# Editing a minibinder against 2-C-methyl-D-erythritol 4-phosphate cytidylyltransferase

A helix at the end of the target chain, with a mix of hydrophobic and charged side chains, and several nearby loops form the surface that this 94-residue minibinder covers. The target is 2-C-methyl-D-erythritol 4-phosphate cytidylyltransferase from the Terrabacteria group.

Target sequence: MVSVVLVMAGKGSRMNKNVNKVLLPLGQKLVFEHSLDTFKSLGCEVICVVSKDDYPMISERLKHVKFTFGGQTRQESVMNGLKECSGDYVLIHDAARPFISESVVREIISSYKLNEAILCHHNVKDTIKCFTNDGVSTLNRASLIAASTPQCASLEVLNEVYQKASNDAFVATDDLSLIERYRPDIKINYVLANEESFKITTPLDYELAKLIVEVKK

Starting binder: SFFGNWDPDDPASRRRAMRLARRLLRMVRAYRDDDDVDMVAVMRRALERARNDEEIDRFVARYTPRQAMFLRAAHFLFQFLSPEQRERFLREMQ

The predicted pose of the binder on its target:
């Protein structure tokens, strides 16, 4: 059985108007409900990790949804979600990516191995400059990927690496960098995410998302 | 397809497509990135050159995911425009 930790809480969830972007309207439902419905349609157990500040606004929508409350950081929020998982393999997904495709999720569910992790990613299209002690250089884009979500591993491994990070007070920028740090023996497999699965971070991203939904109707 | 299915023979689909295409053009005109790419010109070229899903897939491969999404949405909507609407929309992009 596969569980999904759907991250809706954490620092940086807000747009310029101090509104949690995953709670914005997007077609006939809220941003977070798009990926929630995709995971549920594929038979996943989904745990929504909701901030306490947001709960009063969406409590009616959560009546039929398994949820828990987040912490002060994304890392704490993921840890809280992991405690509620019943599956032995877990997908961690940002709710700000509403358009993860059914086909990408189905590929993960059909091919995962408990002792291996999976990182969803996009290709790097921008030129990346790296500043070093010897000056500036341009990185080879062919050797780079942009991390996306879902990020996936066994519940056992995720619990271990998150606990170790907590004990060390180490803060990672994503989930699988904890595996890189604490369980480098775990093989990481890479899955190209659909292009539509961009993260909504700016008002223009939200306008694009609204257009996508209107076109799909 | 990701964008769903519209009835190409329904006149309402043509009006909807034109309305959404103009909205998309306004968004693309507001779009800026560090590469100083004229996304309006890129979109016009994509619409003139890519005639099917395979051709648009190849055209967008060198662009960022966000840029690719603008181009794919335009390509999809353009399929539902009448010849007169297509010509008018291309003129509006100039």
């Amino acid at each position: 059985m596969v569980s999904v930790v759907l991250v809706m809480a954490g620092k940086g969830s807000r747009m310029n108007k101090n509104v949690n972007k995953v709670l914005l309207p997007l077609g006939q439902k809220l941003v977070f409900e798009h990926s929630l419905d995709t995971f549920k349609s594929l038979g996943c157990e989904v745990i929504c990790v909701v901030s306490k500040d947001d709960y009063p606004m969406i409590s009616e929508r959560l009546k039929h949804v398994k949820f828990t409350f987040g912490g002060q950081t994304r890392q704490e929020s993921v840890m809280n979600g992991l405690k509620e998982c019943s599956g032995d393999y877990v997908l961690i997904h940002d709710a700000a990516r509403p358009f993860i495709s059914e086909s990408v999720v189905r590929e993960i569910i059909s091919s995962y191995k408990l002792n291996e992790a999976i990182l969803c990613h996009h290709n790097v299209k921008d030129t990346i400059k790296c500043f070093t002690n010897d000056g500036v250089s341009t990185l080879n884009r062919a050797s780079l990927i942009a991390a996306s979500t879902p990020q996936c591993a066994s519940l056992e491994v995720l619990n271990e690496v998150y606990q170790k990070a907590s004990n060390d007070a180490f803060v990672a920028t994503d989930d699988l960098s904890l595996i890189e740090r604490y369980r480098p023996d775990i093989k990481i497999n890479y899955v190209l995410a659909n292009e539509e699965s961009f993260k909504i971070t700016t008002p223009l991203d939200y306008e694009l998302a609204k257009l996508i939904v209107e076109v799909k109707k | 397809s990701f964008f769903g299915n519209w009835d190409p023979d329904d006149p309402a689909s043509r009006r909807r497509a034109m309305r959404l295409a103009r909205r998309l053009l306004r968004m693309v005109r507001a779009y800026r990135d560090d590469d100083d790419v004229d996304m309006v010109a890129v979109m016009r070229r994509a619409l003139e050159r890519a005639r099917n899903d395979e051709e648009i897939d190849r055209f967008v491969a060198r662009y960022t995911p966000r840029q690719a999404m603008f181009l794919r949405a335009a390509h999809f909507l353009f399929q539902f425009l009448s010849p007169e609407q297509r010509e008018r929309f291309l003129r509006e992009m100039q």

Nothing here is measured in a lab: structures and outcomes alike come from computer prediction. Each mutant is made from the incumbent, the best design so far, and its edits are kept only if it does better.

## Mutant 1

Q: Could T64V, M69E and R72A cost the binder some predicted grip? Its Thr64 rests against target Lys125, its Met69 against Glu195, Glu196, Leu208 and Ile212, and its Arg72 forms a salt bridge with Glu195.

A: Yes, the predicted grip loosens, and no reliable bound structure emerges. Adding a negative charge and removing a positive one beside two target glutamates probably hurts, though no single edit can be blamed.

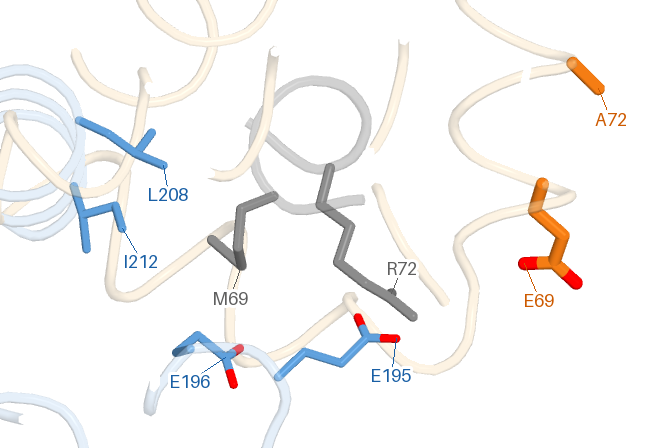
M69E and R72A overlaid on the earlier pose, with old side chains gray, new ones orange, and target Glu195, Glu196, Leu208 and Ile212 blue. In every panel, a dashed line is a polar contact in that particular model; a bond that most other predictions lack is treated as absent in the text.

## Mutant 2

Q: Binder loop residue Trp6 lies against target Val215 and hydrogen-bonds to its backbone. Determine whether predicted binding rises after W6N.

A: No, it falls, and the binder's placement becomes uncertain. Asparagine can form hydrogen bonds but probably lacks the ring's reach and hydrophobic surface.

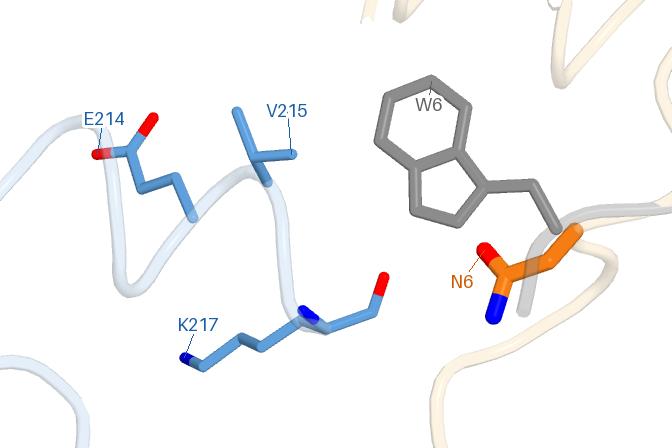
W6N overlaid on the earlier pose, beside target Glu214, Val215 and Lys217.

## Mutant 3

Q: Would R72N alone, replacing the binder's helix 4 arginine that pairs with target Glu195, be a gain or a loss for predicted binding?

A: A loss. There is no dependable structure to inspect, but short, neutral asparagine cannot make the salt bridge, which likely explains the result.

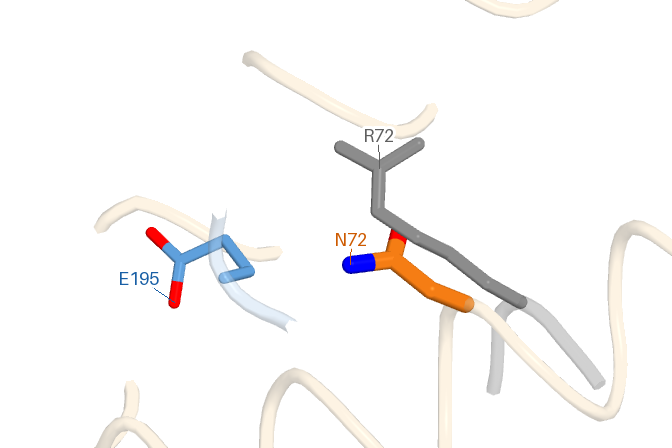
R72N beside target Glu195.

## Mutant 4

Q: Binder Arg32 sits in a loop and has no lasting contact with the target. Could R32P weaken the modelled grip?

A: No, the modelled grip tightens, and R32P joins the incumbent. Pro32 has no lasting contact either, so the contacts offer no explanation. Proline may stiffen the loop beside binder Tyr31, which touches target Leu204.

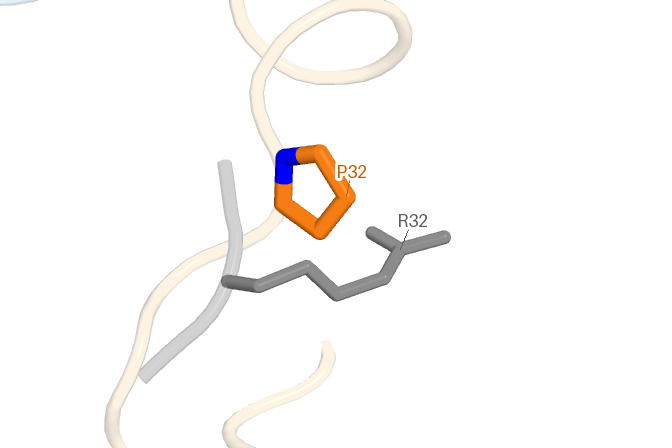
R32P, with no target residue near enough to draw.

## Mutant 5

Q: Determine whether computed binding rises after F3E, R72Y and L77W. The binder's loop residue Phe3 presses on target Val215, its Arg72 pairs with Glu195, and its Leu77, in helix 4, grazes Val215.

A: No, computed binding falls steeply, leaving no trustworthy pose. A charge beside valine, a lost salt bridge and added bulk could each contribute.

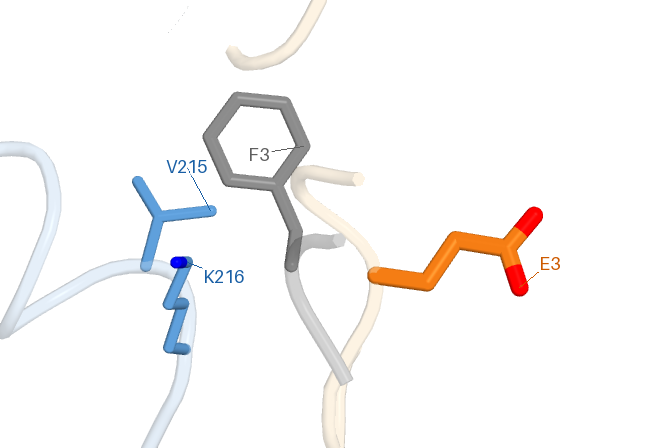
F3E beside target Val215 and Lys216.

## Mutant 6

Q: Binder Ser13, in helix 1, has no consistent target partner. Would S13V be a predicted gain or loss for binding?

A: A gain, and S13V is carried forward. Val13 has no consistent partner either, but nearby contacts shift. Binder Gly4 gains a backbone hydrogen bond with target Val215, and binder Arg16 a salt bridge with Glu214. The binder gives up hydrogen bonds from Trp6 to Val215 and from Arg16 to Lys217, along with Leu20's contact with Val215. The benefit may come from this resettling.

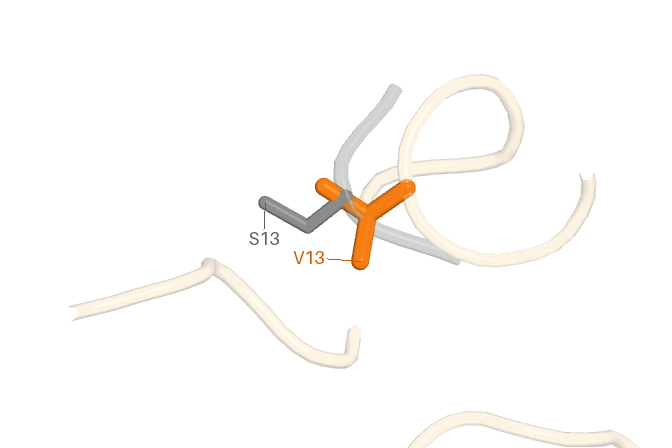
S13V, with no target residue within drawing range.

## Mutant 7

Q: In this incumbent, binder Arg72 still bridges to target Glu195. Could R72N cost predicted grip here?

A: Yes, the predicted grip loosens again. Asn72 finds no stable partner, and binder Pro65 also leaves Glu195. Binder Phe2, Arg66 and Met69 pick up target Phe99, Leu204 and Leu208, respectively, which apparently does not make up for the charge pair.

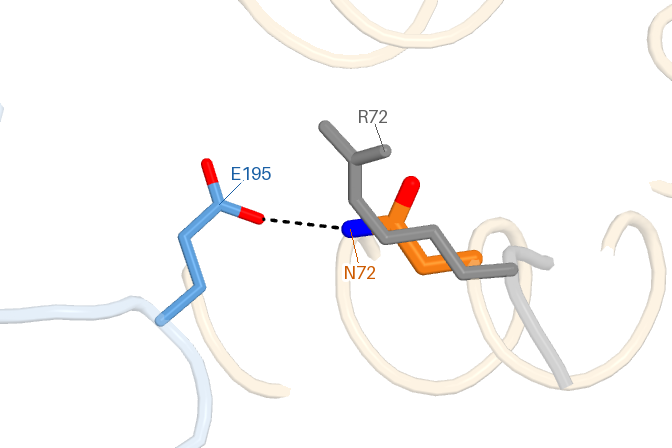
R72N near target Glu195.

## Mutant 8

Q: Binder Arg66, in helix 4, forms a salt bridge with target Asp205. Determine whether modelled binding rises after R66T.

A: No, it falls. Thr66 only brushes target Phe198, Asp205 and Leu208, so it seems to surrender the bridge for little packing. Binder Asp35 no longer sits near the like-charged target Asp126, but any relief appears insufficient.

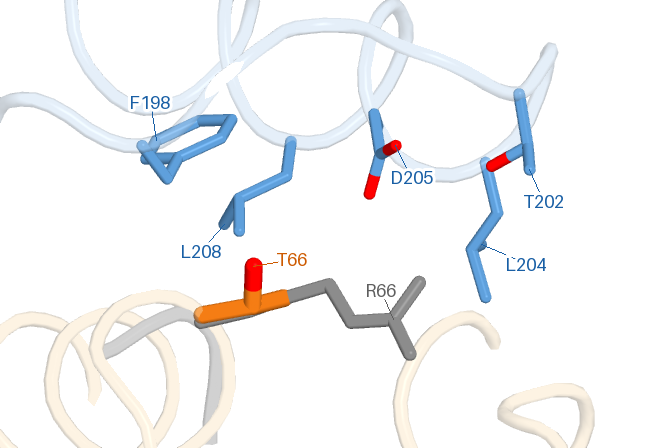
R66T among target Phe198, Thr202, Leu204, Asp205 and Leu208.

## Mutant 9

Q: Would L20E, D34P and A61E together be a gain or a loss for predicted binding? Binder Leu20, in helix 1, leans on target Glu214. The binder's loop residue Asp34 has no regular partner, and its Ala61, in helix 3, hydrogen-bonds through its backbone to target Lys125.

A: A large loss, with no credible bound arrangement. Repulsion between binder Glu20 and target Glu214 is plausible, but this mutant cannot separate the edits.

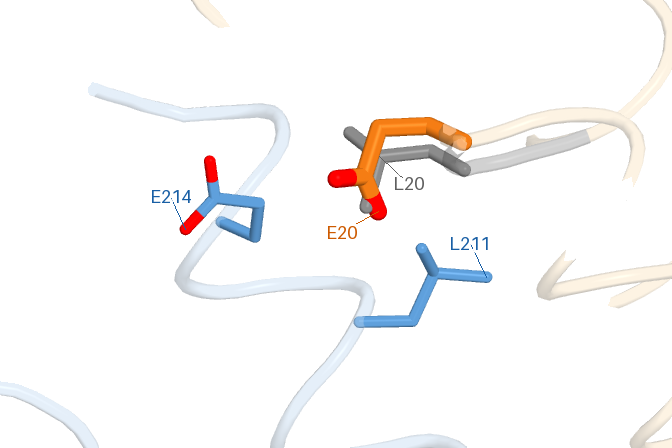
L20E beside target Leu211 and Glu214.

## Mutant 10

Q: Could L20E by itself, replacing the leucine against target Glu214, loosen the computed grip?

A: Yes, greatly, and the pose is again uncertain. This edit suffices for a large loss, probably because it trades hydrophobic packing for a negative charge facing another.

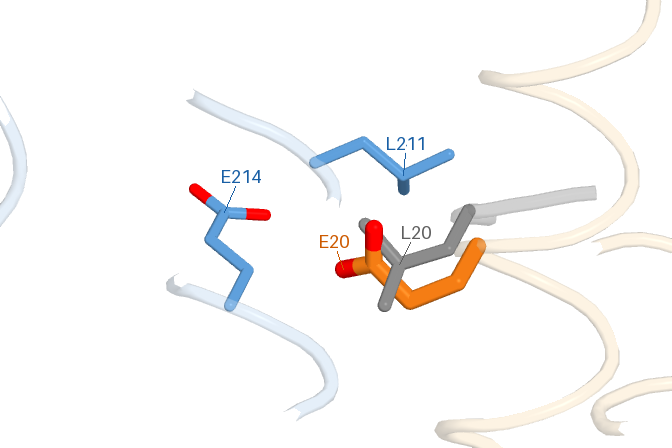
L20E with target Leu211 and Glu214.

## Mutant 11

Q: Determine whether predicted binding rises after A61E alone, where the binder's backbone bonds to target Lys125.

A: No, it stays about flat, and the incumbent stands. Glu61 keeps the hydrogen bond, presumably because that bond does not use the side chain.

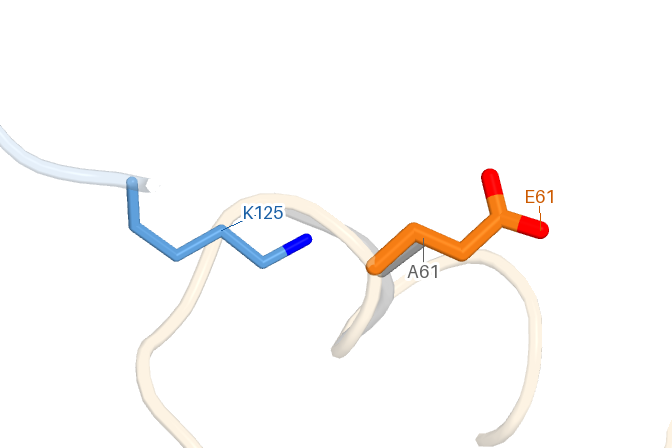
A61E beside target Lys125.

## Mutant 12

Q: Would F2K, M27I and R66V be a gain or a loss for modelled binding? The binder's loop residue Phe2 contacts target Glu196, Ile212 and Lys216. Its Met27, in helix 1, contacts Leu204, Glu207 and Leu211, and its Arg66 pairs with Asp205.

A: A large gain, and all three edits enter the incumbent. Lys2 only skims target Glu196 and Lys216, Ile27 keeps Glu207 and Leu211, and Val66 settles against Phe198. Binder Ala30 takes over from binder Phe70 on target Leu204, while binder Leu77 closes on Val215. A better hydrophobic fit may be responsible, though each edit's share is unresolved here.

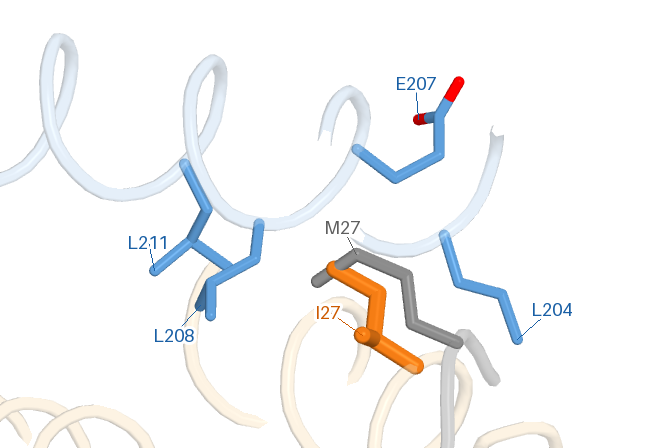
M27I among target Leu204, Glu207, Leu208 and Leu211.

## Mutant 13

Q: Binder Ala61 still offers its backbone to target Lys125. Could A61E cost this incumbent some predicted grip?

A: Yes, the predicted grip loosens sharply. The Lys125 bond survives, but binder Phe3 and Gly4 lose target Val215, while binder Trp6 regains a hydrogen bond there. Local contacts do not explain this, and tolerance for the edit evidently depends on the rest of the binder.

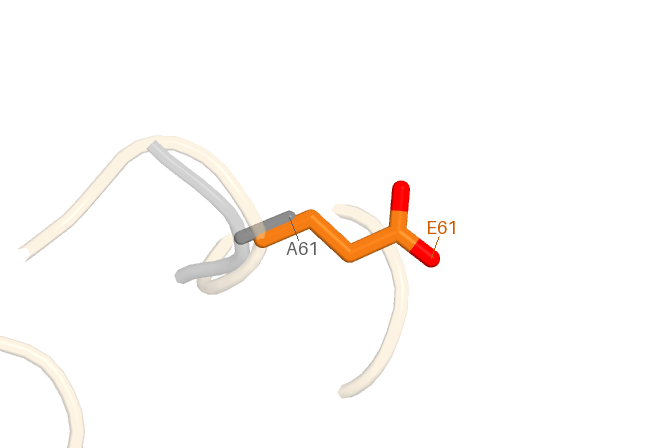
A61E, with no target residue close enough to show.

## Mutant 14

Q: Determine whether computed binding rises after L20E, V66T and R72K. Binder Leu20, Val66 and Arg72 engage target Glu214, Phe198 and Glu195, respectively.

A: No, it falls a long way, and the binder cannot be placed reliably. L20E, already damaging alone in an earlier incumbent, could account for this, but the others may contribute.

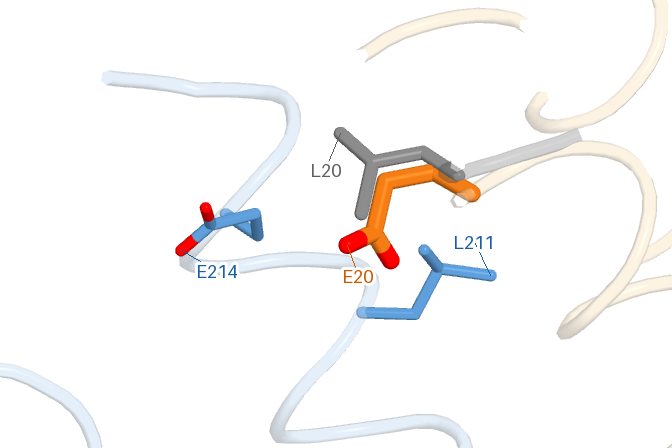
L20E near target Leu211 and Glu214.

## Mutant 15

Q: Binder loop residue Arg62 just reaches target Lys125. Would R62P be a gain or a loss for expected binding?

A: A large loss. Pro62 still grazes Lys125, yet binder Phe3 and Gly4 release target Val215 as binder Trp6 bonds to it, just as in mutant 13. Proline may distort this loop and shift how the binder sits.

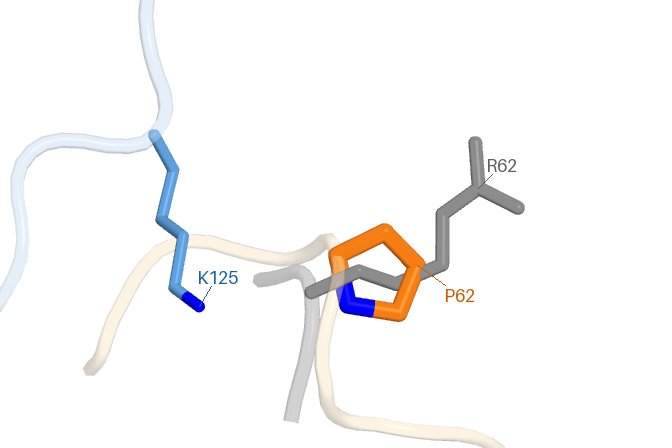
R62P beside target Lys125.

## Mutant 16

Q: Binder Val66 rests on target Phe198. Could V66T alone reduce the modelled grip?

A: Yes, severely, and no convincing pose remains. Threonine has nearly valine's shape, with a hydroxyl replacing a methyl, which suggests that a small side chain here needs to be nonpolar.

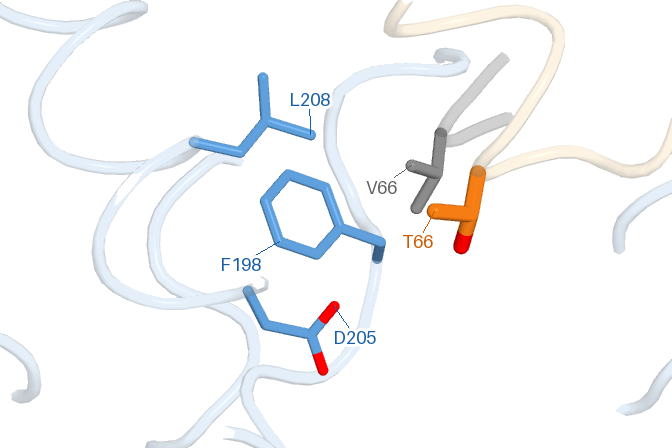
V66T beside target Phe198, Asp205 and Leu208.

## Mutant 17

Q: Binder Lys2 lightly touches target Glu196 and Lys216. Determine whether predicted binding rises after K2F restores the starting residue.

A: No, it falls, although Phe2 nestles against target Phe99, Glu196, Ile212 and Lys216. This supports a share for F2K in mutant 12's gain. Packing does not explain the preference; lysine may better suit the nearby target glutamates.

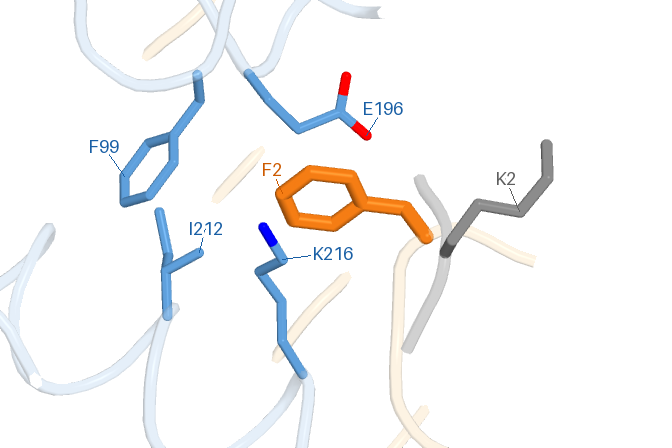
K2F among target Phe99, Glu196, Ile212 and Lys216.

## Mutant 18

Q: Would R23H, R62W and R72H be a gain or a loss for computed binding? The binder's Arg23, in helix 1, lies on target Leu211, its Arg62 grazes Lys125, and its Arg72 bridges to Glu195.

A: A large loss. His23 and His72 hydrogen-bond to target Glu207 and Glu195, respectively, and Trp62 brushes Lys125 and Arg141. Binder Ile27 loses Leu211, and binder Ala68 loses Glu195. The new bonds probably cannot replace the packing and salt bridge, though no edit is isolated.

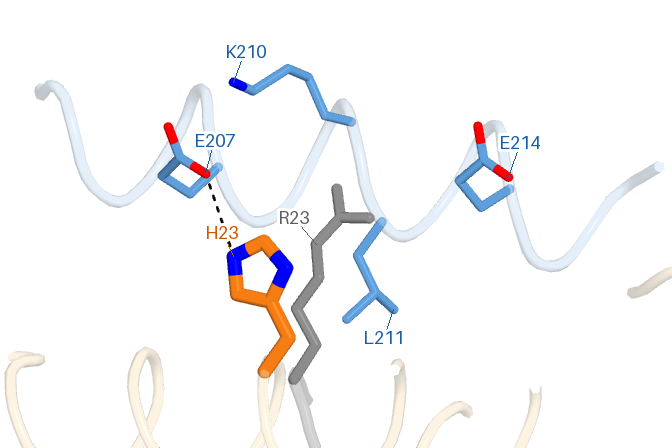
R23H among target Glu207, Lys210, Leu211 and Glu214.

## What the target wants

The best design is mutant 12, which carries F2K, S13V, M27I, R32P and R66V and is predicted to bind far better than the start.

Final binder: SKFGNWDPDDPAVRRRAMRLARRLLRIVRAYPDDDDVDMVAVMRRALERARNDEEIDRFVARYTPVQAMFLRAAHFLFQFLSPEQRERFLREMQ

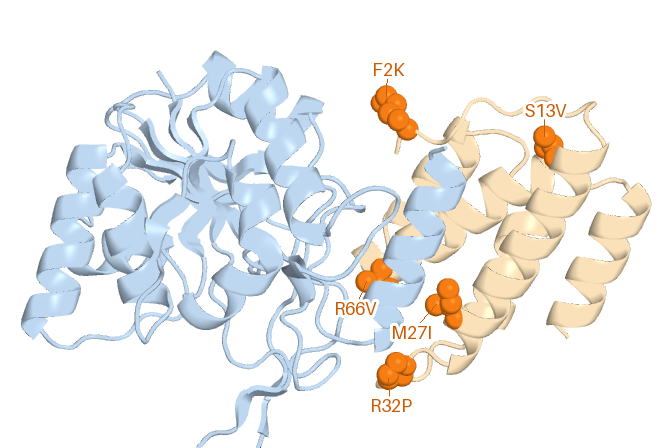
The final complex, with the target pale blue, the binder pale orange and side chains that differ from the start as orange spheres.

The predictions favor hydrophobic cover along the target's last helix. Binder Phe3, Trp6, Phe76 and Leu77 meet Val215, binder Leu24 and Ile27 meet Leu211, binder Phe70 meets Leu208, and binder Ala30 and Tyr31 meet Leu204, though most of these are not tested singly. Target Glu214 takes packing from binder Leu20 and a salt bridge from binder Arg16.

At the target's loops, the predictions favor binder Arg72 paired with Glu195, binder Met69 packed alongside, and nonpolar binder Val66 against Phe198. They also prefer lysine to phenylalanine at binder position 2, and reward Val13 and Pro32 outside the contact surface.

In the binder, they argue against glutamate at 20, asparagine at 6 or 72, threonine at 66 and proline at 62. Glutamate at 61 is also best avoided, since an earlier incumbent tolerates it but the best design does not.